Client: The target is a DUF1654 domain-containing protein from Salinicola, possibly just one domain of it: MILAFPSPYERLSRRVSRAIQATVQHRRQQLVIVRQPGETQDDWSRLMTRLAREAAMSVISITADDVLLSWRAQATESA

My starting nanobody, numbered sequentially along the chain, is: QVQLVESGGGLVQPGGSLRLSCAASRSISSVFFLGWYRQAPGKERESVASHLINIAITYADSVKGRFTISRDNAKNTVYLQMNSLKPEDTAVYYCTTVSKRTKRLSWGQGTQVTVSS

This is the structural model for those sequences.
């Protein structure tokens, strides 16, 4: 019997995704995410790379463990 | 900017099912975020389900196992399949997207779901 449960990477990605969902709920376009104990640097770096690539987010390191994620519209763009 | 129109709401008995649709006026293949939110009378809007494209799908604890978010890029439509409906699911349901290119947030007008015996 194989017991399936989320990997540390999956838990991290869901935690960050929920934070993004809350940011969208409040009509904001950026948030600060703090790396938690137990989240490895490899998993963290993998997720930040995917956010930059897949969501075209700006990923800005504030400290070794803090990142600003931003998807603000550029001031000159209009639809 | 994407215009979103929800449909599929209505009156349903407890235990019933509904599928909400959210039709987009432009391609949704370039969004990075799809979300469903709901607001019951006298309550704050709350998250229901989201899809951070190619990264994660999440659900509110109150709907896990009962609701499923999905999309059909060819039809430019986002879906929320709602099973085992309960009276506490009664709310106006809203669809959202965030564009990868423009970063703009789009919201639909909402569709009423009423679960009543």
């Amino acid at each position: 019997m194989i017991l399936a449960f989320p990997s540390p990477y999956e838990r991290l990605s869901r935690r960050v995704s929920r934070a993004i969902q809350a940011t969208v709920q409040h009509r904001r376009q950026q948030l600060v995410i703090v790396r938690q104990p137990g989240e490895t640097q490899d998993d963290w770096s993998r997720l930040m790379t995917r956010l930059a690539r897949e969501a075209a987010m700006s990923v800005i390191s504030i400290t070794a463990d803090d990142v600003l994620l931003s998807w603000r519209a550029q001031a000159t763009e209009s639809a | 900017q994407v215009q979103l129109v929800e449909s599929g709401g209505g009156l349903v008995q407890p235990g019933g099912s509904l599928r909400l649709s959210c039709a987009a006026s432009r391609s949704i293949s370039s969004v990075f975020f799809l979300g469903w939110y709901r607001q019951a009378p006298g309550k704050e809007r709350e998250s229901v389900a989201s899809h951070l494209i190619n990264i994660a799908i999440t659900y509110a604890d109150s709907v896990k196992g009962r609701f499923t978010i999905s999309r059909d890029n060819a039809k430019n439509t986002v879906y929320l399949q709602m099973n085992s409906l309960k009276p506490e699911d009664t709310a106006v349901y809203y669809c959202t997207t965030v564009s990868k290119r423009t970063k703009r947030l789009s919201w639909g007008q909402g569709t009423q779901v009423t679960v009543s015996s």

Where does it sit?

Consultant: Mostly against helices. Binder F33 and several framework residues meet the target stretch around Q21 and V24. CDR2 runs from target S13 across to L51 and E54, while CDR1 and CDR3 reach target A55 and the loop around W71. All structures and binding effects here are computed predictions, not measurements.

Client: In the model, does S50A+V98I tighten or loosen the complex?

Consultant: It tightens the predicted complex, so this mutant becomes the parent. In CDR2, A50 rests against target Q21 as serine does, suggesting the hydroxyl is dispensable. In CDR3, the longer I98 trades target V24 for W71, a good partner for a hydrocarbon side chain. Either substitution could be responsible.

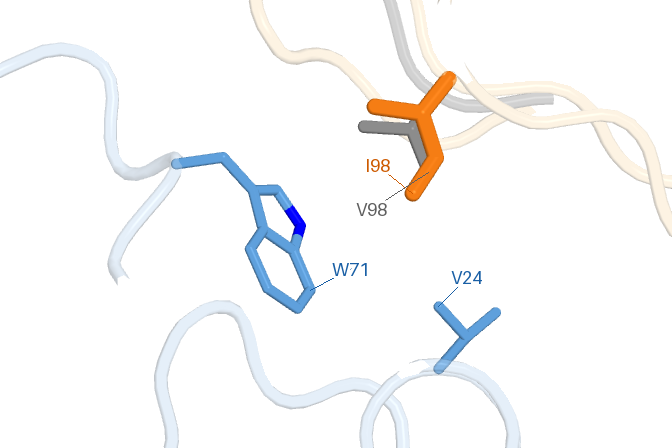
V98I beside target V24 and W71, with the old side chain gray, the new one orange and target residues blue. Here and below, any dashes link polar atoms that lie close in one sampled model; the text goes by what most predictions agree on, which may be fewer bonds.

Client: Gain, loss or no change from T58Y+K100E?

Consultant: A large predicted loss, with no reliable docking. The parent's T58, in CDR2, hydrogen-bonds to target Q21, and K100, in CDR3, to the backbone of target R53 and E54. Glutamate cannot donate those bonds and may repel E54, though the bulky tyrosine could also be responsible.

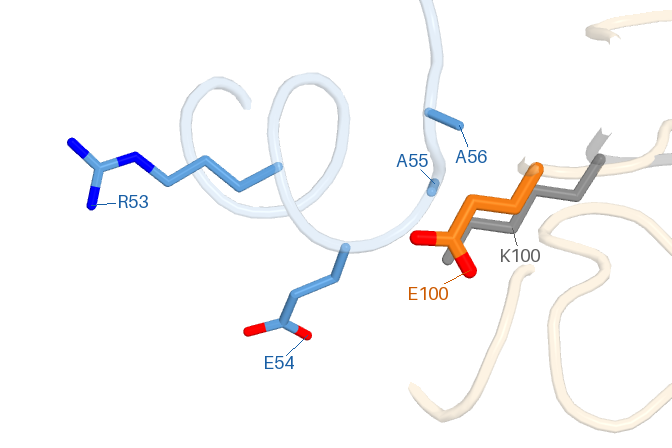
K100E with target R53, E54, A55 and A56.

Client: Does F32W+L105Q weaken or strengthen the grip?

Consultant: It strengthens the modelled grip, and both substitutions carry forward. W32 in CDR1 keeps phenylalanine's contacts with target A55, M57 and W71 and adds I20, plausibly filling that hydrophobic patch better. In CDR3, Q105 gives up leucine's packing on target V24 and R27, only grazing V24.

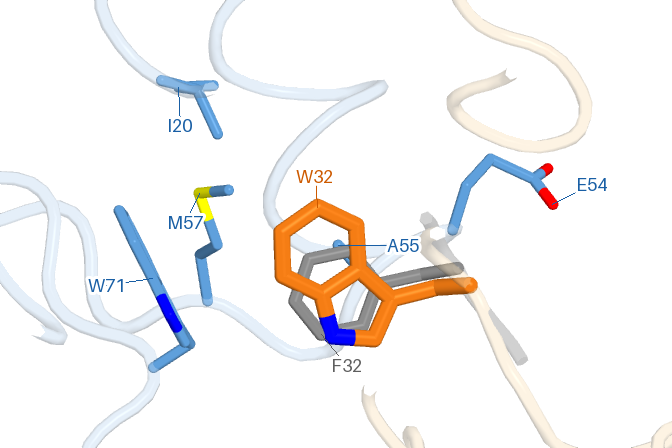
F32W with target I20, A55, M57 and W71.

Client: Is the complex tighter or looser with F33L+I55Y?

Consultant: Far looser in the prediction, with no convincing binding position. In the parent, F33 of CDR1 covers target I20, Q21 and V24, while I55 of CDR2 nestles against target R50, L51 and E54. Leucine may cover too little, or tyrosine may crowd the helix.

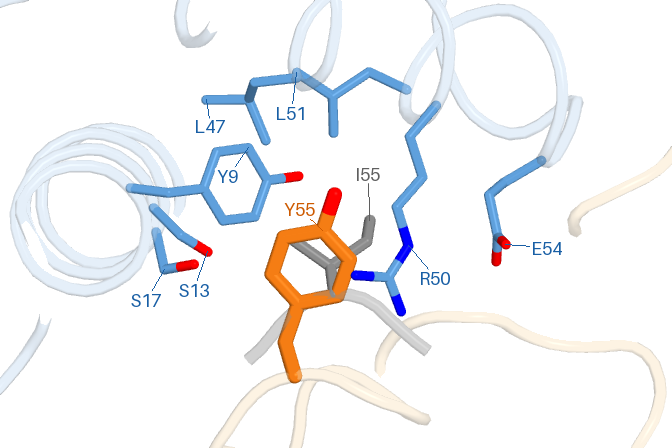
I55Y with target S13, R50, L51 and E54.

Client: Is N54G+T58Y a gain or a loss?

Consultant: A large computed loss. In CDR2, glycine gives up asparagine's hydrogen bonds to target E54 and with R50 through the backbone. Y58 lies against target R18 and Q21 but lacks threonine's hydrogen bond to Q21. Both mutants containing T58Y fare badly, though neither isolates it.

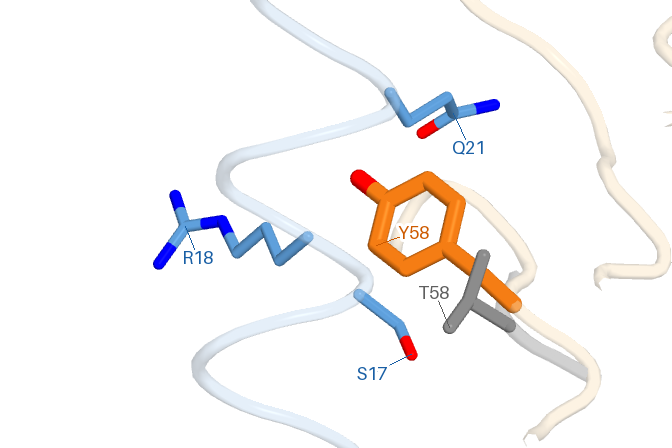
T58Y with target S17, R18 and Q21.

Client: What does L52F+I53V do to the grip?

Consultant: Weakens it, the model predicts. Both sit in CDR2. F52 retains leucine's contacts with target S17 and I20 and adds Q21, while position 53 only brushes target E54 either way. Binder F33 loses target I20, so the new ring may be intruding on its neighbour.

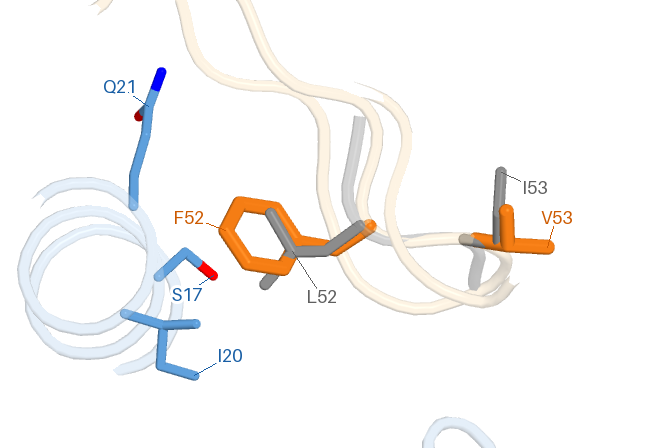
L52F+I53V with target S17, I20 and Q21.

Client: Does L52G+A56T tighten or loosen things?

Consultant: It greatly loosens the modelled complex. T56 in CDR2 gains a hydrogen bond to target S13, which alanine scarcely reaches, but G52 abandons target S17 and I20. Lost packing and a floppier loop probably outweigh the new bond.

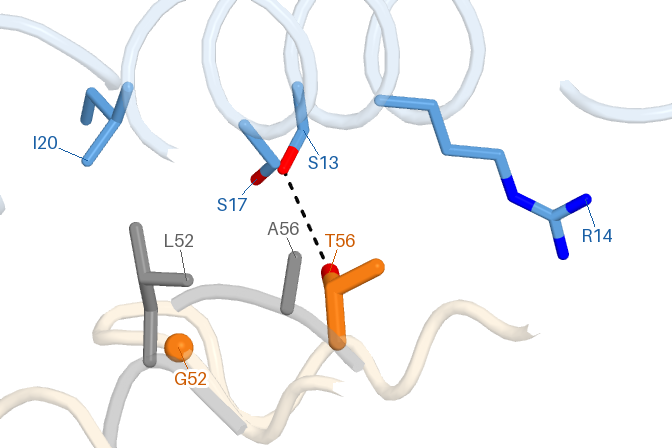
L52G+A56T with target S13, R14, S17 and I20.

Client: Gain, loss or no change from F33Y+I55L?

Consultant: A large predicted loss, which the contacts hardly explain. Y33 still covers target I20, Q21 and V24, and L55 still meets target R50, L51 and E54, although its backbone hydrogen bond to target S13 is gone. The added hydroxyl or altered branching may fit poorly.

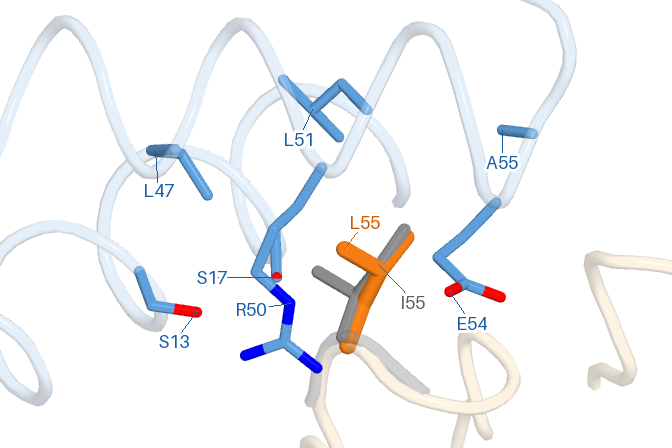
I55L with target S13, R50, L51 and E54.

Client: Is the grip stronger or weaker with W32F+I55G?

Consultant: Much weaker by prediction, and the binder finds no dependable placement. Phenylalanine at 32 docks in the starting design, so I suspect the glycine, which removes the side chain lying against target R50, L51 and E54.

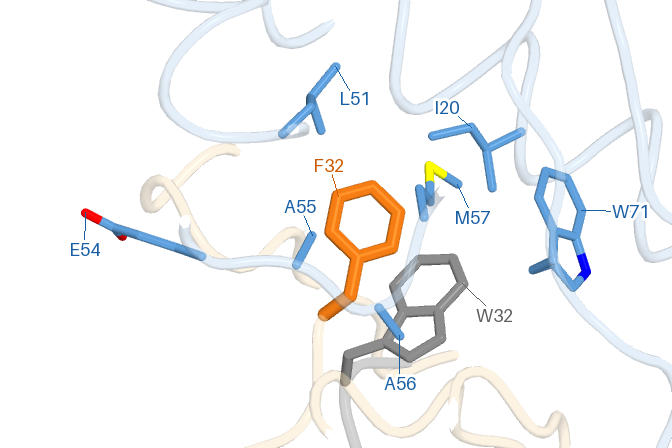
W32F with target I20, A55, M57 and W71.

Client: Tighter or looser with A56V+K103Q?

Consultant: Tighter in the model, making this mutant the parent. V56 packs against target S13, which alanine only skims. In CDR3, Q103 keeps lysine's hydrogen bonds involving target Q29 and A56, adds one to the target's A55 backbone, and swaps packing on A73 for W71. A neutral amide may suit this spot beside target R72, but the credit could belong to either substitution.

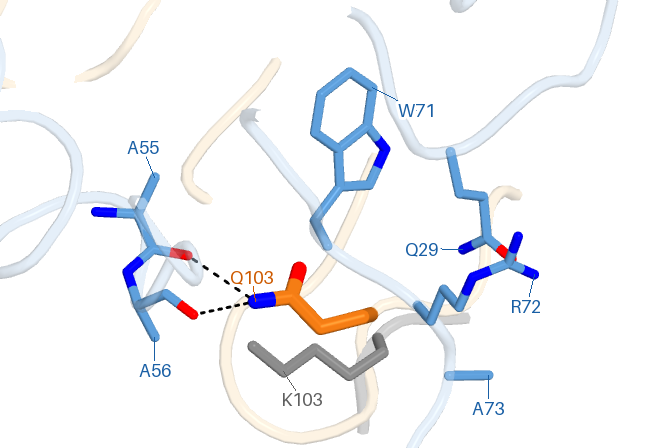
K103Q with target Q29, A55, A56, W71 and R72.

Client: Do we gain or lose with W32F+F33Y?

Consultant: We lose predicted affinity. F32 no longer reaches target I20, while Y33 keeps phenylalanine's partners. Binder Q103 also loses its hold on target A55 and R72. This fits a preference for tryptophan at 32, though the tyrosine may contribute.

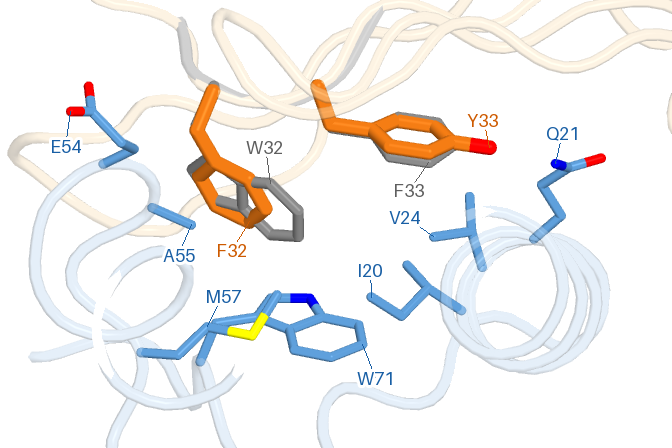
W32F+F33Y with target I20, Q21, V24, M57 and W71.

Client: Does F33W+L52Y strengthen or weaken the grip?

Consultant: It sharply weakens the computed grip, leaving no trustworthy arrangement. The parent's F33 and L52 lie along the same target helix, at I20, Q21 and V24 and at S17 respectively. Enlarging both probably overfills that space.

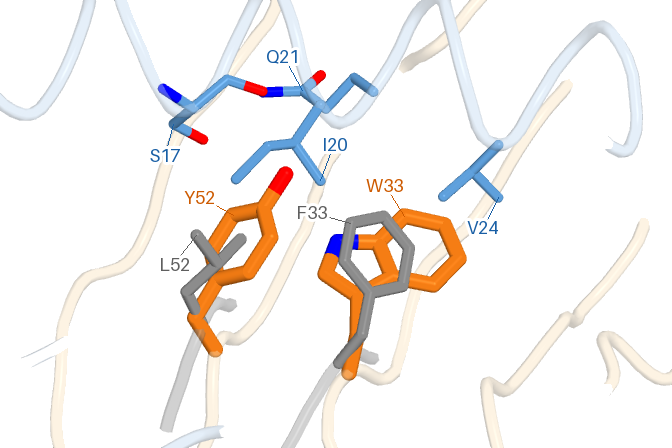
F33W+L52Y laid onto the parent's pose, with target S17, I20, Q21 and V24.

Client: Does W32D+I55L tighten or loosen the complex?

Consultant: The predicted complex is far looser, and the binder shifts. D32 forfeits tryptophan's packing on target I20, A55, M57 and W71, merely grazing target A56. L55 moves from target L51 and E54 to S13 and R50. A small, charged side chain seems ill suited to the hydrophobic patch, though leucine may share the blame.

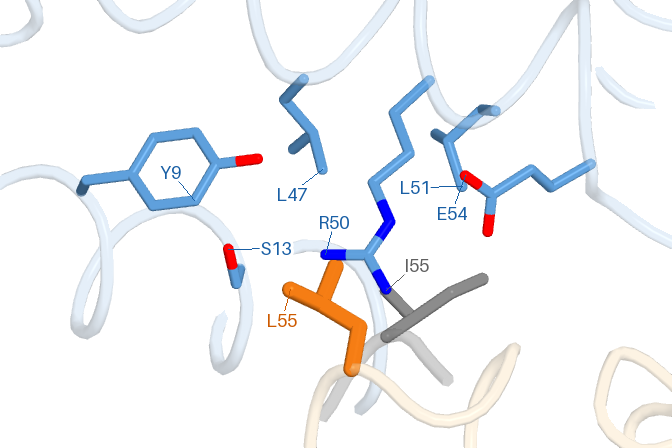
I55L with target S13, R50, L51 and E54.

Client: Gain, loss or no change from R101K+R104D?

Consultant: Essentially no predicted change, so the parent stays. In CDR3, position 101 has no lasting target contact with either residue, and D104 loses only arginine's faint contact with target A73 and A75 to E77. These side chains seem peripheral.

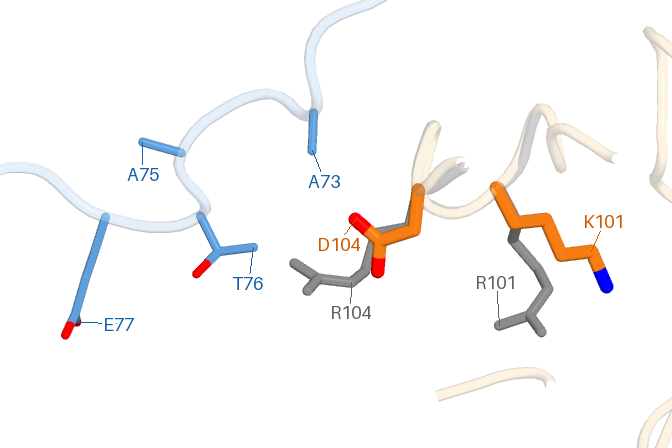
R101K+R104D with target A73, A75, T76 and E77.

Client: Does N54R+K100H weaken or strengthen the grip?

Consultant: Neither; the modelled grip is about the same, and the parent is kept. R54 preserves the backbone hydrogen bond to target R50 and replaces asparagine's hydrogen bond to target E54 with a salt bridge. H100 packs on target A55, which lysine only brushes in this parent. The salt bridge may simply repay the lost bond.

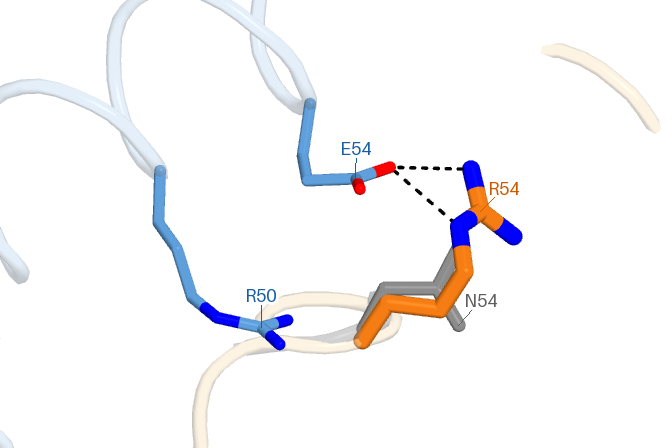
N54R with target R50 and E54.

Client: Is the complex tighter or looser with N54D+Q103W?

Consultant: Looser, according to the prediction. D54 loses the hydrogen bond to target E54 and brings a like charge close to it. W103 adds packing on target Q74 and A75 but gives up glutamine's bonds to the target backbone at A55 and A56. Either could be costly.

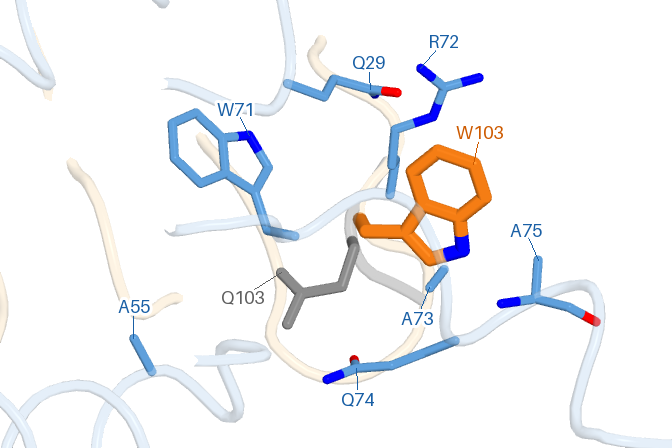
Q103W with target Q29, A55, W71, R72, Q74 and A75.

Client: Which design comes out best overall?

Consultant: The one carrying F32W+S50A+A56V+V98I+K103Q+L105Q. It is predicted to bind far better than the start, with a confidently modelled interface: QVQLVESGGGLVQPGGSLRLSCAASRSISSVWFLGWYRQAPGKERESVAAHLINIVITYADSVKGRFTISRDNAKNTVYLQMNSLKPEDTAVYYCTTISKRTQRQSWGQGTQVTVSS

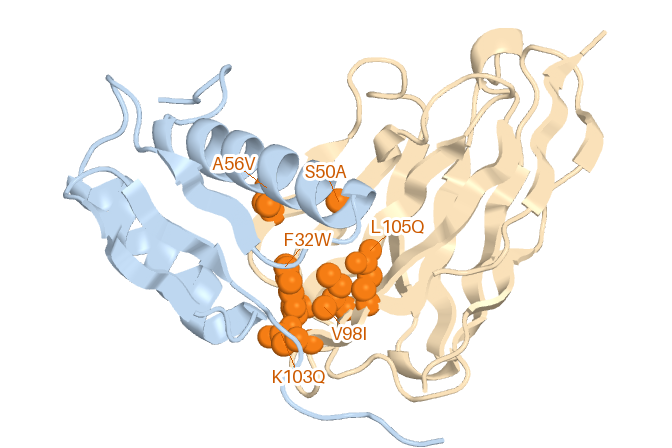
The final complex, with the target pale blue, the binder pale orange and side chains that differ from the start as orange spheres.

Client: So what does this target want from a binder?

Consultant: The predictions favor a closely fitted hydrophobic centre: tryptophan at binder 32 against target I20, A55, M57 and W71, phenylalanine at 33 over target I20, Q21 and V24, and isoleucine at 98 beside target W71. In CDR2 they favor medium aliphatic side chains, with L52 on target S17, I55 on target L51 and V56 on target S13.

Around that, they favor hydrogen-bonding side chains: asparagine, or perhaps arginine, at 54 for target E54, threonine at 58 for target S17 and Q21, and glutamine at 103 for the target backbone at A55 and A56. Framework Y37, R45 and S47 hold target Q21 and Q25, and framework D61 pairs with target R18.

Since the substitutions come in pairs, individual preferences remain inferences. With that caution, the predictions argue against glycine at binder 52, 54 or 55, aromatic rings at 52, 55, 58 or 103, acidic residues at 32, 54 or 100, and even conservative replacements of F33 or I55.